# Tuning a minibinder against an ANTAR domain-containing protein

The surface this binder covers is a mostly helical patch on an ANTAR domain-containing protein from an unclassified Curtobacterium. Alanines, leucines and valines make up much of it, with polar residues and glutamates around the edges. The binder is an 80-residue helical miniprotein.

Target sequence: MSALTPSTQLALRALACQLVISVAKGKEGQDEAQVLMNAVLLGEGPDALAQLAVEAADIARSAFDRHLDRDIWVGALRDEMARCELAGDLEEFDGRL

Starting binder sequence: SEELDELLDLLEEVVETIFDDPEKAAEMLVDYYEKVKDSGSPEVKEILKVGIEVLIAIGEVQGEDDERYKKAAERLKKLL

Structure prediction before any mutation:
């Protein structure tokens, strides 16, 4: 996982900025985001796609830290994880509710 | 560096542009490539190569439905 050069990582961070911007557009930007991720995979390989995801996550972390205490936004994300798990459990046991 | 900052700003603009006007996006990269091919630092050239490869891939994927993307990809392939 450390085969990528610092220069390539920097290029991937620039592309990750666009990925986040595209996702922020909602449904309209989801196609753009998918095209961008596919292009990184095809053009630079799976290690680069993985690094793109890390860079996008770090961009989100940085934005959260700028505005909120870490324990607050981590807590909000864990609440979201709990909601996803409940939704999945309800679907698995269809008819229980 | 100022050269690196300029390239990163260009990449952001180019990636945004390719979804609306792929031939313009390709032209922007070609123009920058010609500017730095003889004088650019190794870091700038490596980042530029990544950008070119990614935009070629976007152009080939989108070019199945839109010839403008296919033409943009073909233009960019000449730089490699």
């Amino acid at each position: 996982m450390s085969a990528l050069t610092p220069s390539t990582q920097l290029a991937l961070r620039a592309l990750a900025c666009q990925l986040v911007i595209s996702v922020a557009k909602g449904k309209e930007g989801q196609d753009e985001a998918q095209v961008l991720m596919n292009a990184v995979l095809l053009g630079e390989g799976p290690d680069a796609l993985a690094q793109l995801a890390v860079e996008a996550a770090d961009i989100a972390r940085s934005a959260f830290d700028r505005h909120l205490d870490r324990d607050i936004w981590v807590g909000a994300l864990r609440d979201e994880m709990a909601r996803c798990e409940l939704a999945g459990d309800l679907e698995e046991f269809d008819g229980r509710l | 560096s100022e050269e690196l900052d300029e390239l990163l700003d260009l990449l952001e603009e180019v990636v945004e542009t390719i979804f609306d006007d792929p031939e313009k996006a390709a032209e922007m990269l070609v123009d920058y490539y010609e500017k730095v091919k003889d004088s650019g630092s190794p870091e700038v050239k490596e980042i530029l190569k990544v950008g070119i490869e990614v935009l070629i891939a976007i152009g080939e994927v989108q070019g199945e439905d839109d010839e403008r993307y296919k033409k943009a990809a073909e233009r960019l392939k000449k730089l490699l």

All structures and outcomes here are computer predictions, and no binding was measured.

In the starting model, binder helix 1 runs past target L10, L15, Q18, E32 and V35. Binder helix 3 stretches from target T5, S7 and T8, across A11, V40 and E44, to V35 and A39. Substitutions are always in the binder, and each variant is built on, and compared with, the best design so far.

Variant 1. With E43V and V50F, predicted affinity falls sharply. Binder E43 only grazes target S7, while V50 nestles against target T8, A11 and E44. The variant cannot be placed on the target with confidence, so its own contacts are unknown. A phenylalanine ring may be too large for the space valine fills, although the change at 43 could also contribute.

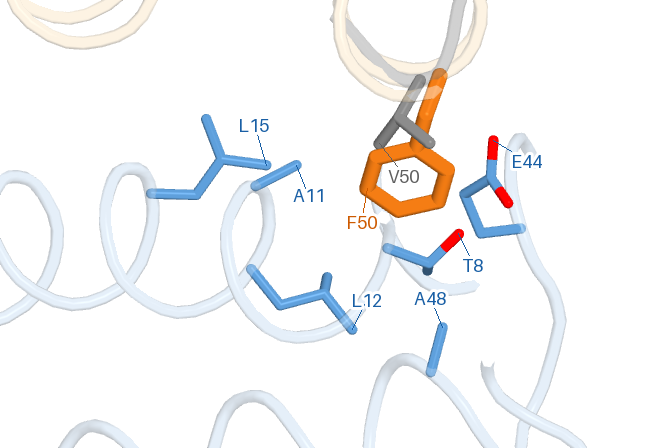
V50F near target T8, A11 and E44, with the variant laid onto the earlier design's pose; in the close-ups the old side chain is gray, the new one orange and the target's residues blue. Here and below, any dashes link polar atoms that lie close in one sampled model; only those that persist from model to model count as bonds in the text.

Variant 2. V15Y together with I47F is predicted to weaken binding greatly. Binder V15 rests against target L15 and Q18, and I47 against target S7, L10 and A11. Both aliphatic side chains become aromatic, and no reliable complex emerges. Rigid rings could hold the helices away from the target, but either substitution might be responsible.

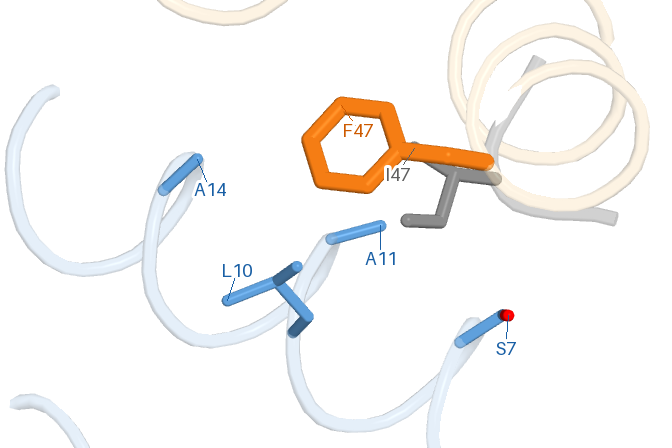
I47F beside target S7, L10, A11 and A14.

Variant 3. The pair E43Q and V50E underperforms badly in silico. Again the model finds no convincing way to dock the binder. Glutamine is a mild replacement at 43, whereas glutamate at 50 would put a negative charge against target A11 and close to target E44. Partial burial and repulsion are plausible costs. Read with variant 1, this suggests that position 50 prefers a compact nonpolar residue, though position 43 changes both times.

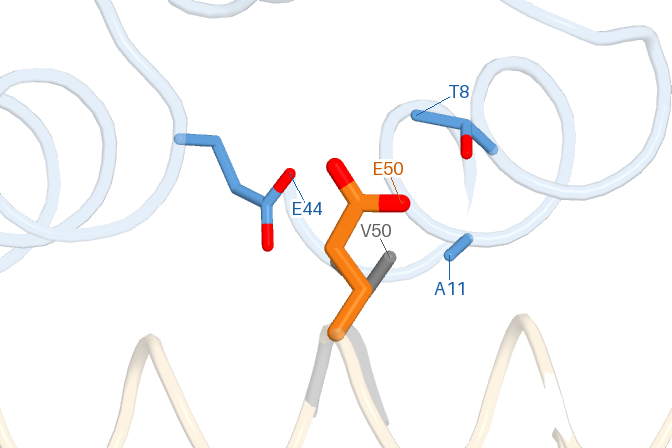
V50E near target T8, A11 and E44, with the variant laid onto the earlier design's pose.

Variant 4. Combining L4W with Q62I is expected to reduce affinity by a wide margin. The original residues lie at opposite ends of the interface, binder L4 against target L10 and binder Q62 against target V35. Both replacements are hydrophobic, yet the variant has no trustworthy bound arrangement. Tryptophan's bulk or isoleucine's branching may fit poorly, and the two cannot be separated here.

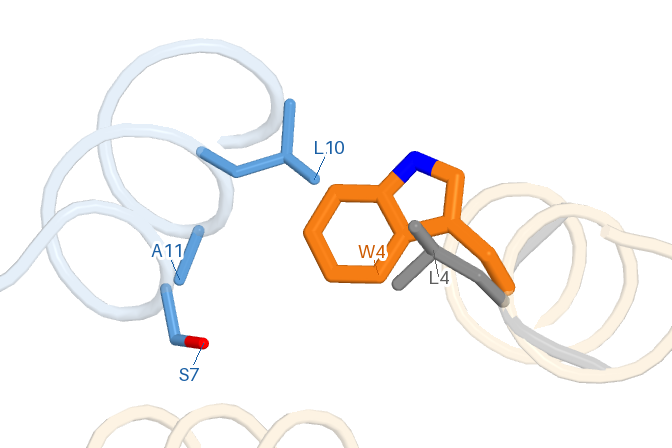
L4W near target S7, L10 and A11, with the variant laid onto the earlier design's pose.

Variant 5. V54M and A57Y send predicted affinity steeply down. Binder V54 sits against target L15 and V40 in the middle of the patch, and A57 meets target A39 one helical turn later. How the variant would bind is left uncertain. Enlarging two neighbors on the same helix face may prevent the close approach that the shorter side chains allow.

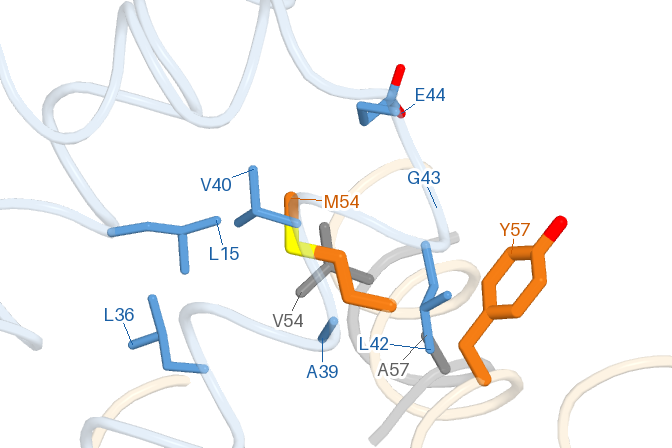
V54M and A57Y near target L15, L36, A39, V40 and L42.

Variant 6. V15A leaves predicted affinity about where it is. Valine touches target L15 and Q18, and alanine keeps only Q18. Meanwhile binder V54 picks up a contact with target A39, which may offset the loss. This single substitution shows that the model does not depend on valine's extra methyl groups, and the starting design remains the best so far.

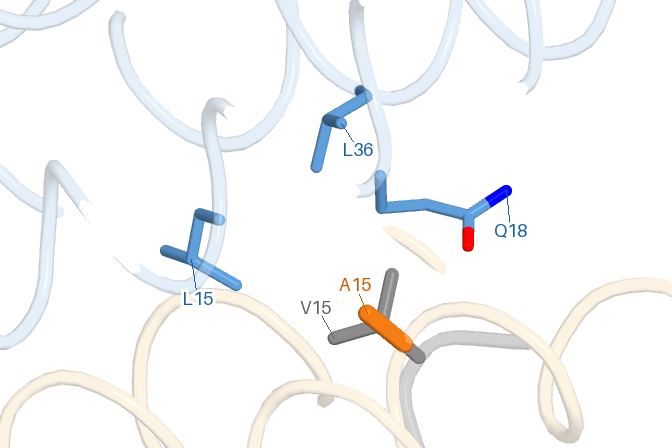
V15A beside target L15, Q18 and L36.

Variant 7. E46H paired with I47A is predicted to weaken binding severely. Binder E46 hydrogen-bonds to target T5 and T8 and leans on S7, while I47 covers target S7, L10 and A11. The variant yields no dependable docking. Histidine may not reproduce those hydrogen bonds, and alanine has little surface to offer in place of isoleucine, so either change could loosen this end of helix 3.

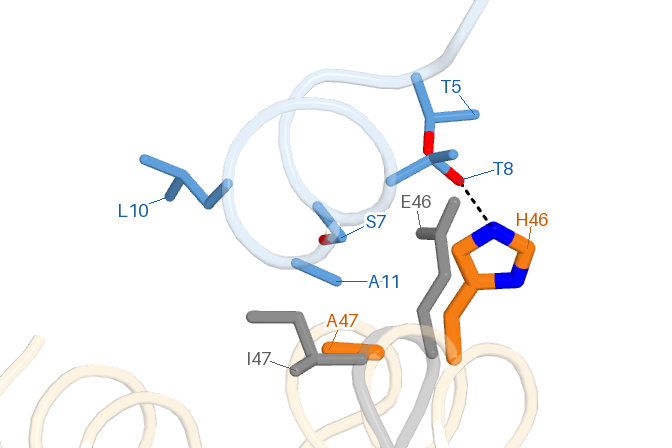
E46H and I47A near target T5, S7, T8, L10 and A11.

Variant 8. With E46N and E53R, the design outperforms the starting binder in silico. Asparagine at 46 hydrogen-bonds to target S7 and T8, where glutamate bonded to T5 and T8. At 53, a glutamate uncomfortably near target E44 gives way to an arginine that forms a salt bridge with it. Binder E43 also settles against target S7. Turning repulsion into attraction is an appealing explanation, but an amide suits the two hydroxyl groups as well, so the credit stays shared. Both substitutions are carried forward.

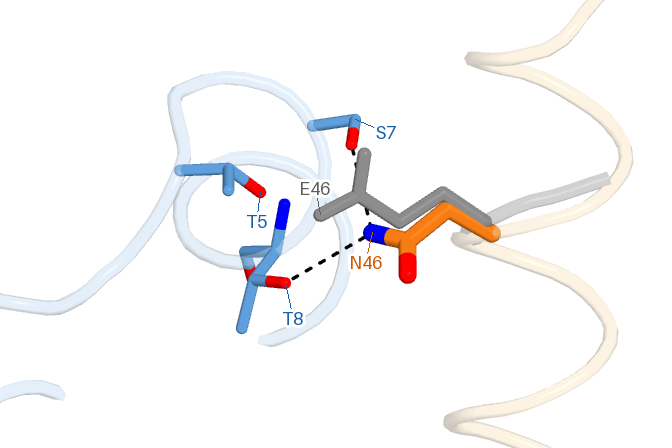
E46N beside target T5, S7 and T8.

Variant 9. V61Q is expected to enhance affinity. Valine only brushes target L42. The longer glutamine lies against target V35 and hydrogen-bonds to its backbone. Because nothing else is substituted, the gain belongs to this position, and it probably comes from an amide reaching a polar group that valine cannot bond with. This becomes the best design so far.

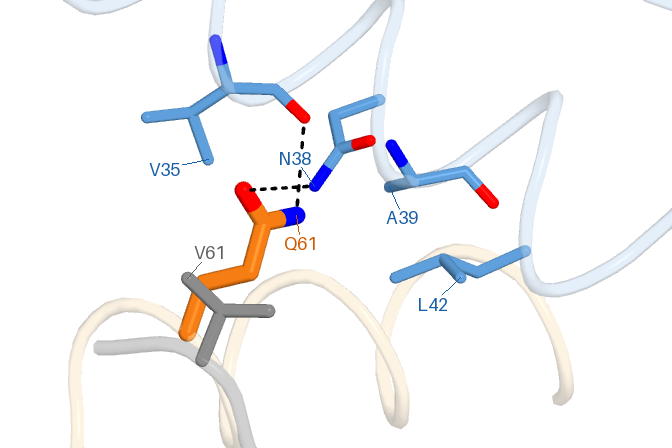
V61Q among target V35, N38, A39 and L42.

Variant 10. Predicted affinity rises with L7V and A57K. Binder position 7 has no lasting contact with the target as either leucine or valine. At 57, alanine reaches only target A39, while lysine extends over A39, L42 and G43. No salt bridge appears, so lysine seems to contribute through its flexible hydrocarbon stem, which may lie along this surface more easily than the tyrosine of variant 5. An indirect effect of L7V is not excluded, and both substitutions are kept.

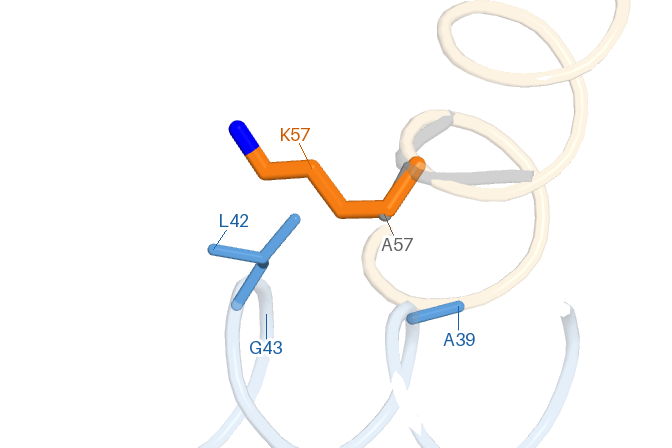
A57K beside target A39, L42 and G43.

Variant 11. V15A with K70R performs about as well in silico as the best design so far. Binder V15 now touches target L36 as well as L15 and Q18. Alanine again retains just Q18, and binder V54 again gains target A39. Position 70, on helix 4, does not engage the target steadily with either basic residue. Neither substitution is adopted.

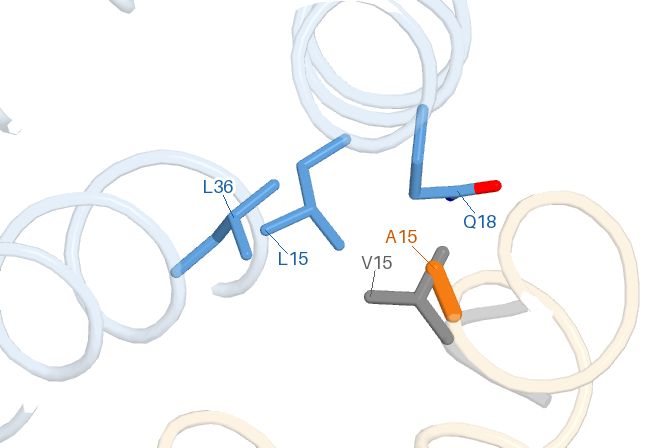
V15A beside target L15, Q18 and L36.

Variant 12. L4V and E27Q make little difference to predicted binding. Shortening binder L4 leaves only a faint touch on target L10, and position 27, on helix 2, has no regular target contact before or after. The contact made by L4 therefore appears dispensable, which would fit a problem of excess bulk at 4, or of the change at 62, in variant 4. The best design so far is unchanged.

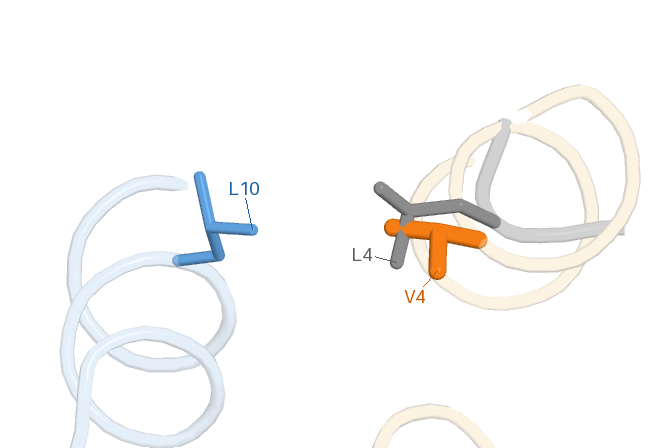
L4V beside target L10.

Variant 13. For I58V, predicted affinity holds steady. Isoleucine meets target V35 and A39, whereas valine, one methylene shorter, meets only V35. Binder V54 gains a contact with A39, so a neighbor may be covering the vacated surface. The trim is tolerated, but I58 stays.

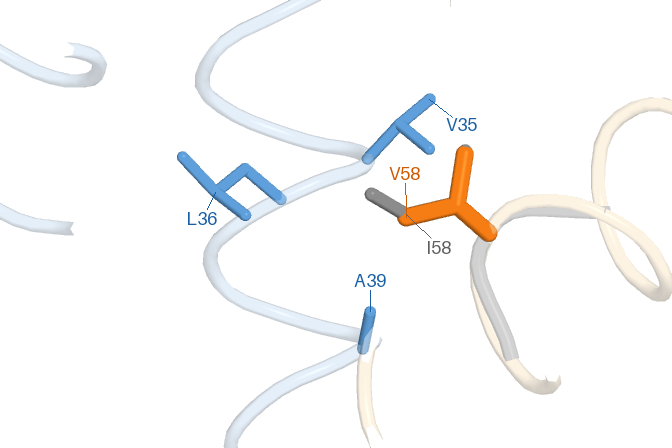
I58V beside target V35, L36 and A39.

Variant 14. L11E plus I47S is expected to reduce affinity drastically. In the best design so far, binder L11 lies across target A11, A14 and L15, and I47 against target S7 and A11. Glutamate and serine hardly reach these surfaces. Binder E12 also loses target A14, and V15 loses target L36, while a new hydrogen bond from binder N46 to target T5 fails to compensate. The likely cause is the loss of hydrophobic cover around target A11 from both helices at once.

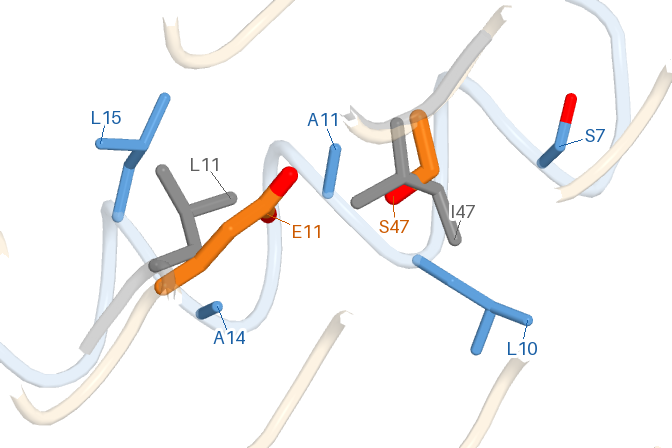
L11E and I47S near target S7, L10, A11, A14 and L15.

Variant 15. L8M with V15S is predicted neither to strengthen nor to weaken binding appreciably. Methionine keeps the contact that binder L8 makes with target L10. Serine at 15 behaves like alanine, holding target Q18 and releasing L15 and L36, while binder V54 adds target A39. Position 15 thus seems to accept a small polar residue too. Neither change is retained.

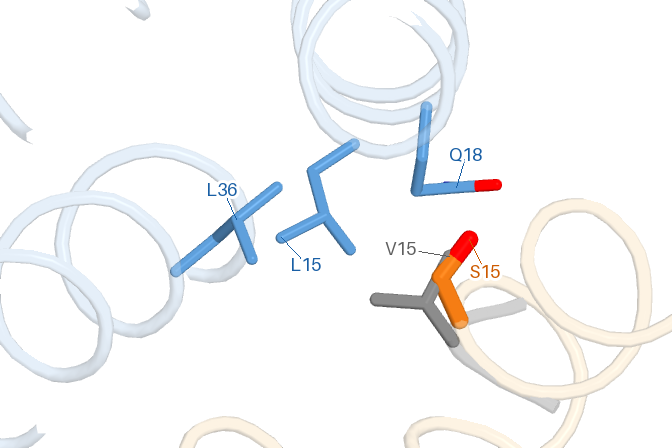
V15S beside target L15, Q18 and L36.

Variant 16. F19R brings no clear change in predicted affinity. Phenylalanine rests on target E32 and V35. Arginine forms a salt bridge with E32 and a hydrogen bond to target S22, and binder E12 gains a backbone hydrogen bond with target Q18. However, the arginine sits near the like charge of target K25, binder L11 and V15 both lose target L15, and binder Q62 loses target V35. The polar gains seem to be cancelled by repulsion and lost packing, so F19 remains.

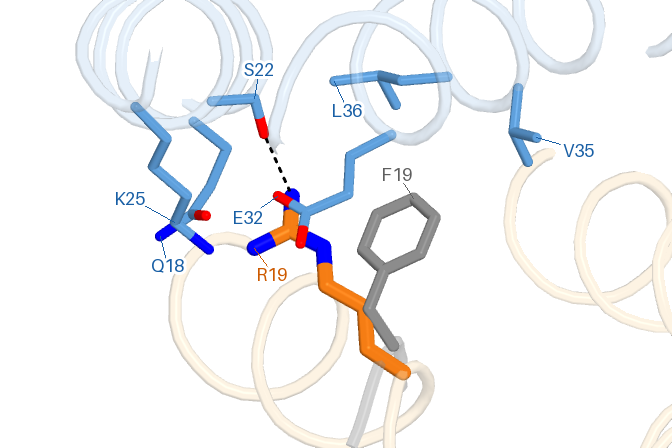
F19R among target Q18, S22, K25, E32 and V35.

Variant 17. V15A, now alone on the best design so far, again leaves predicted affinity essentially level. Alanine gives up target L15 and L36, keeps Q18, and is accompanied by the familiar contact between binder V54 and target A39. This agrees with variant 11 without the complication of K70R, and valine is kept.

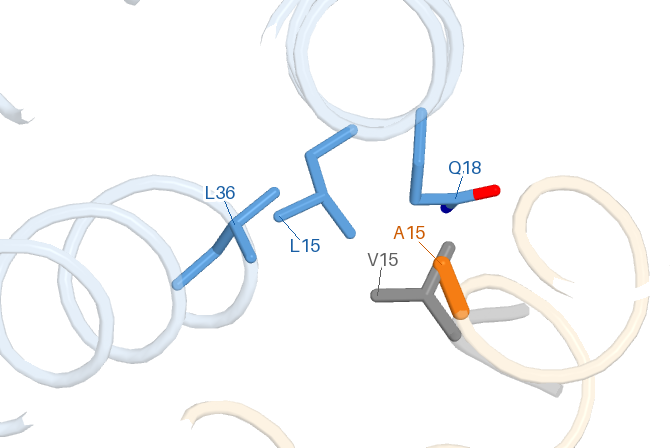
V15A beside target L15, Q18 and L36.

Variant 18. K57A and Q61V, which restore two starting residues, underperform the best design so far in silico. Alanine keeps target A39 but loses L42 and G43. Binder Q61 hydrogen-bonds to target N38 as well as to the V35 backbone, and valine forfeits both bonds, merely skimming N38 and L42. A new contact between binder R53 and target G43 does not make up the difference. The result supports keeping K57 and Q61, though it cannot measure their separate shares.

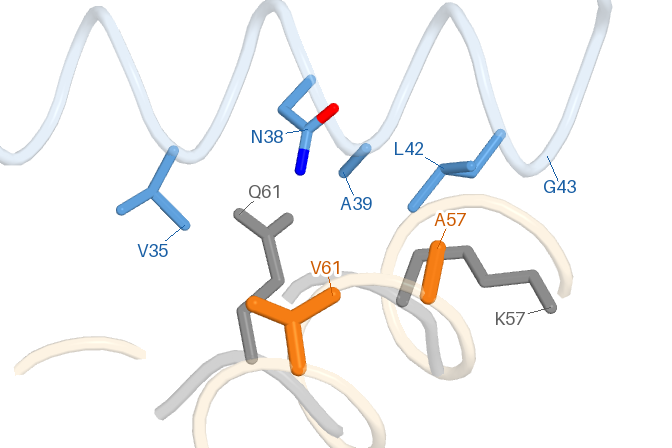
K57A and Q61V near target V35, N38, A39, L42 and G43.

The best design overall is variant 10, carrying L7V, E46N, E53R, A57K and V61Q. It far outperforms the starting binder in silico, and its interface is predicted with confidence.

Final binder sequence: SEELDEVLDLLEEVVETIFDDPEKAAEMLVDYYEKVKDSGSPEVKNILKVGIRVLIKIGEQQGEDDERYKKAAERLKKLL

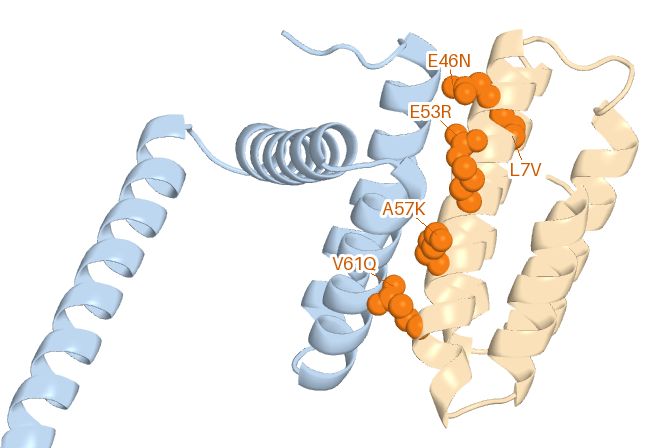
The whole final complex, with the target pale blue, the binder pale orange and the side chains that differ from the start shown as orange spheres.

For this target, the predictions favor a close-fitting aliphatic center: binder L11, I47, V50 and V54 over target A11, A14, L15 and V40. Aromatic, charged or much smaller replacements at 11, 47 and 50, and methionine at 54, appear in variants with large predicted losses. All were tested in pairs, so the warning applies more firmly to the region than to any one residue.

Around that center, the predictions favor side chains matched to the target's rim, mostly on binder helix 3. These are an amide at 46 for target S7 and T8, a positive charge at 53 for target E44, a long flexible residue at 57 over target A39, L42 and G43, and glutamine at 61 for the target V35 backbone and N38. Only the last is shown to help on its own.

Binder positions 4, 8, 15, 19 and 58 tolerate certain replacements without a predicted gain. The models argue against crowding the interface with new aromatic rings, placing negative charge beside target E44, or putting polar residues over target A11, and they suggest that a new salt bridge may bring nothing if it costs packing elsewhere.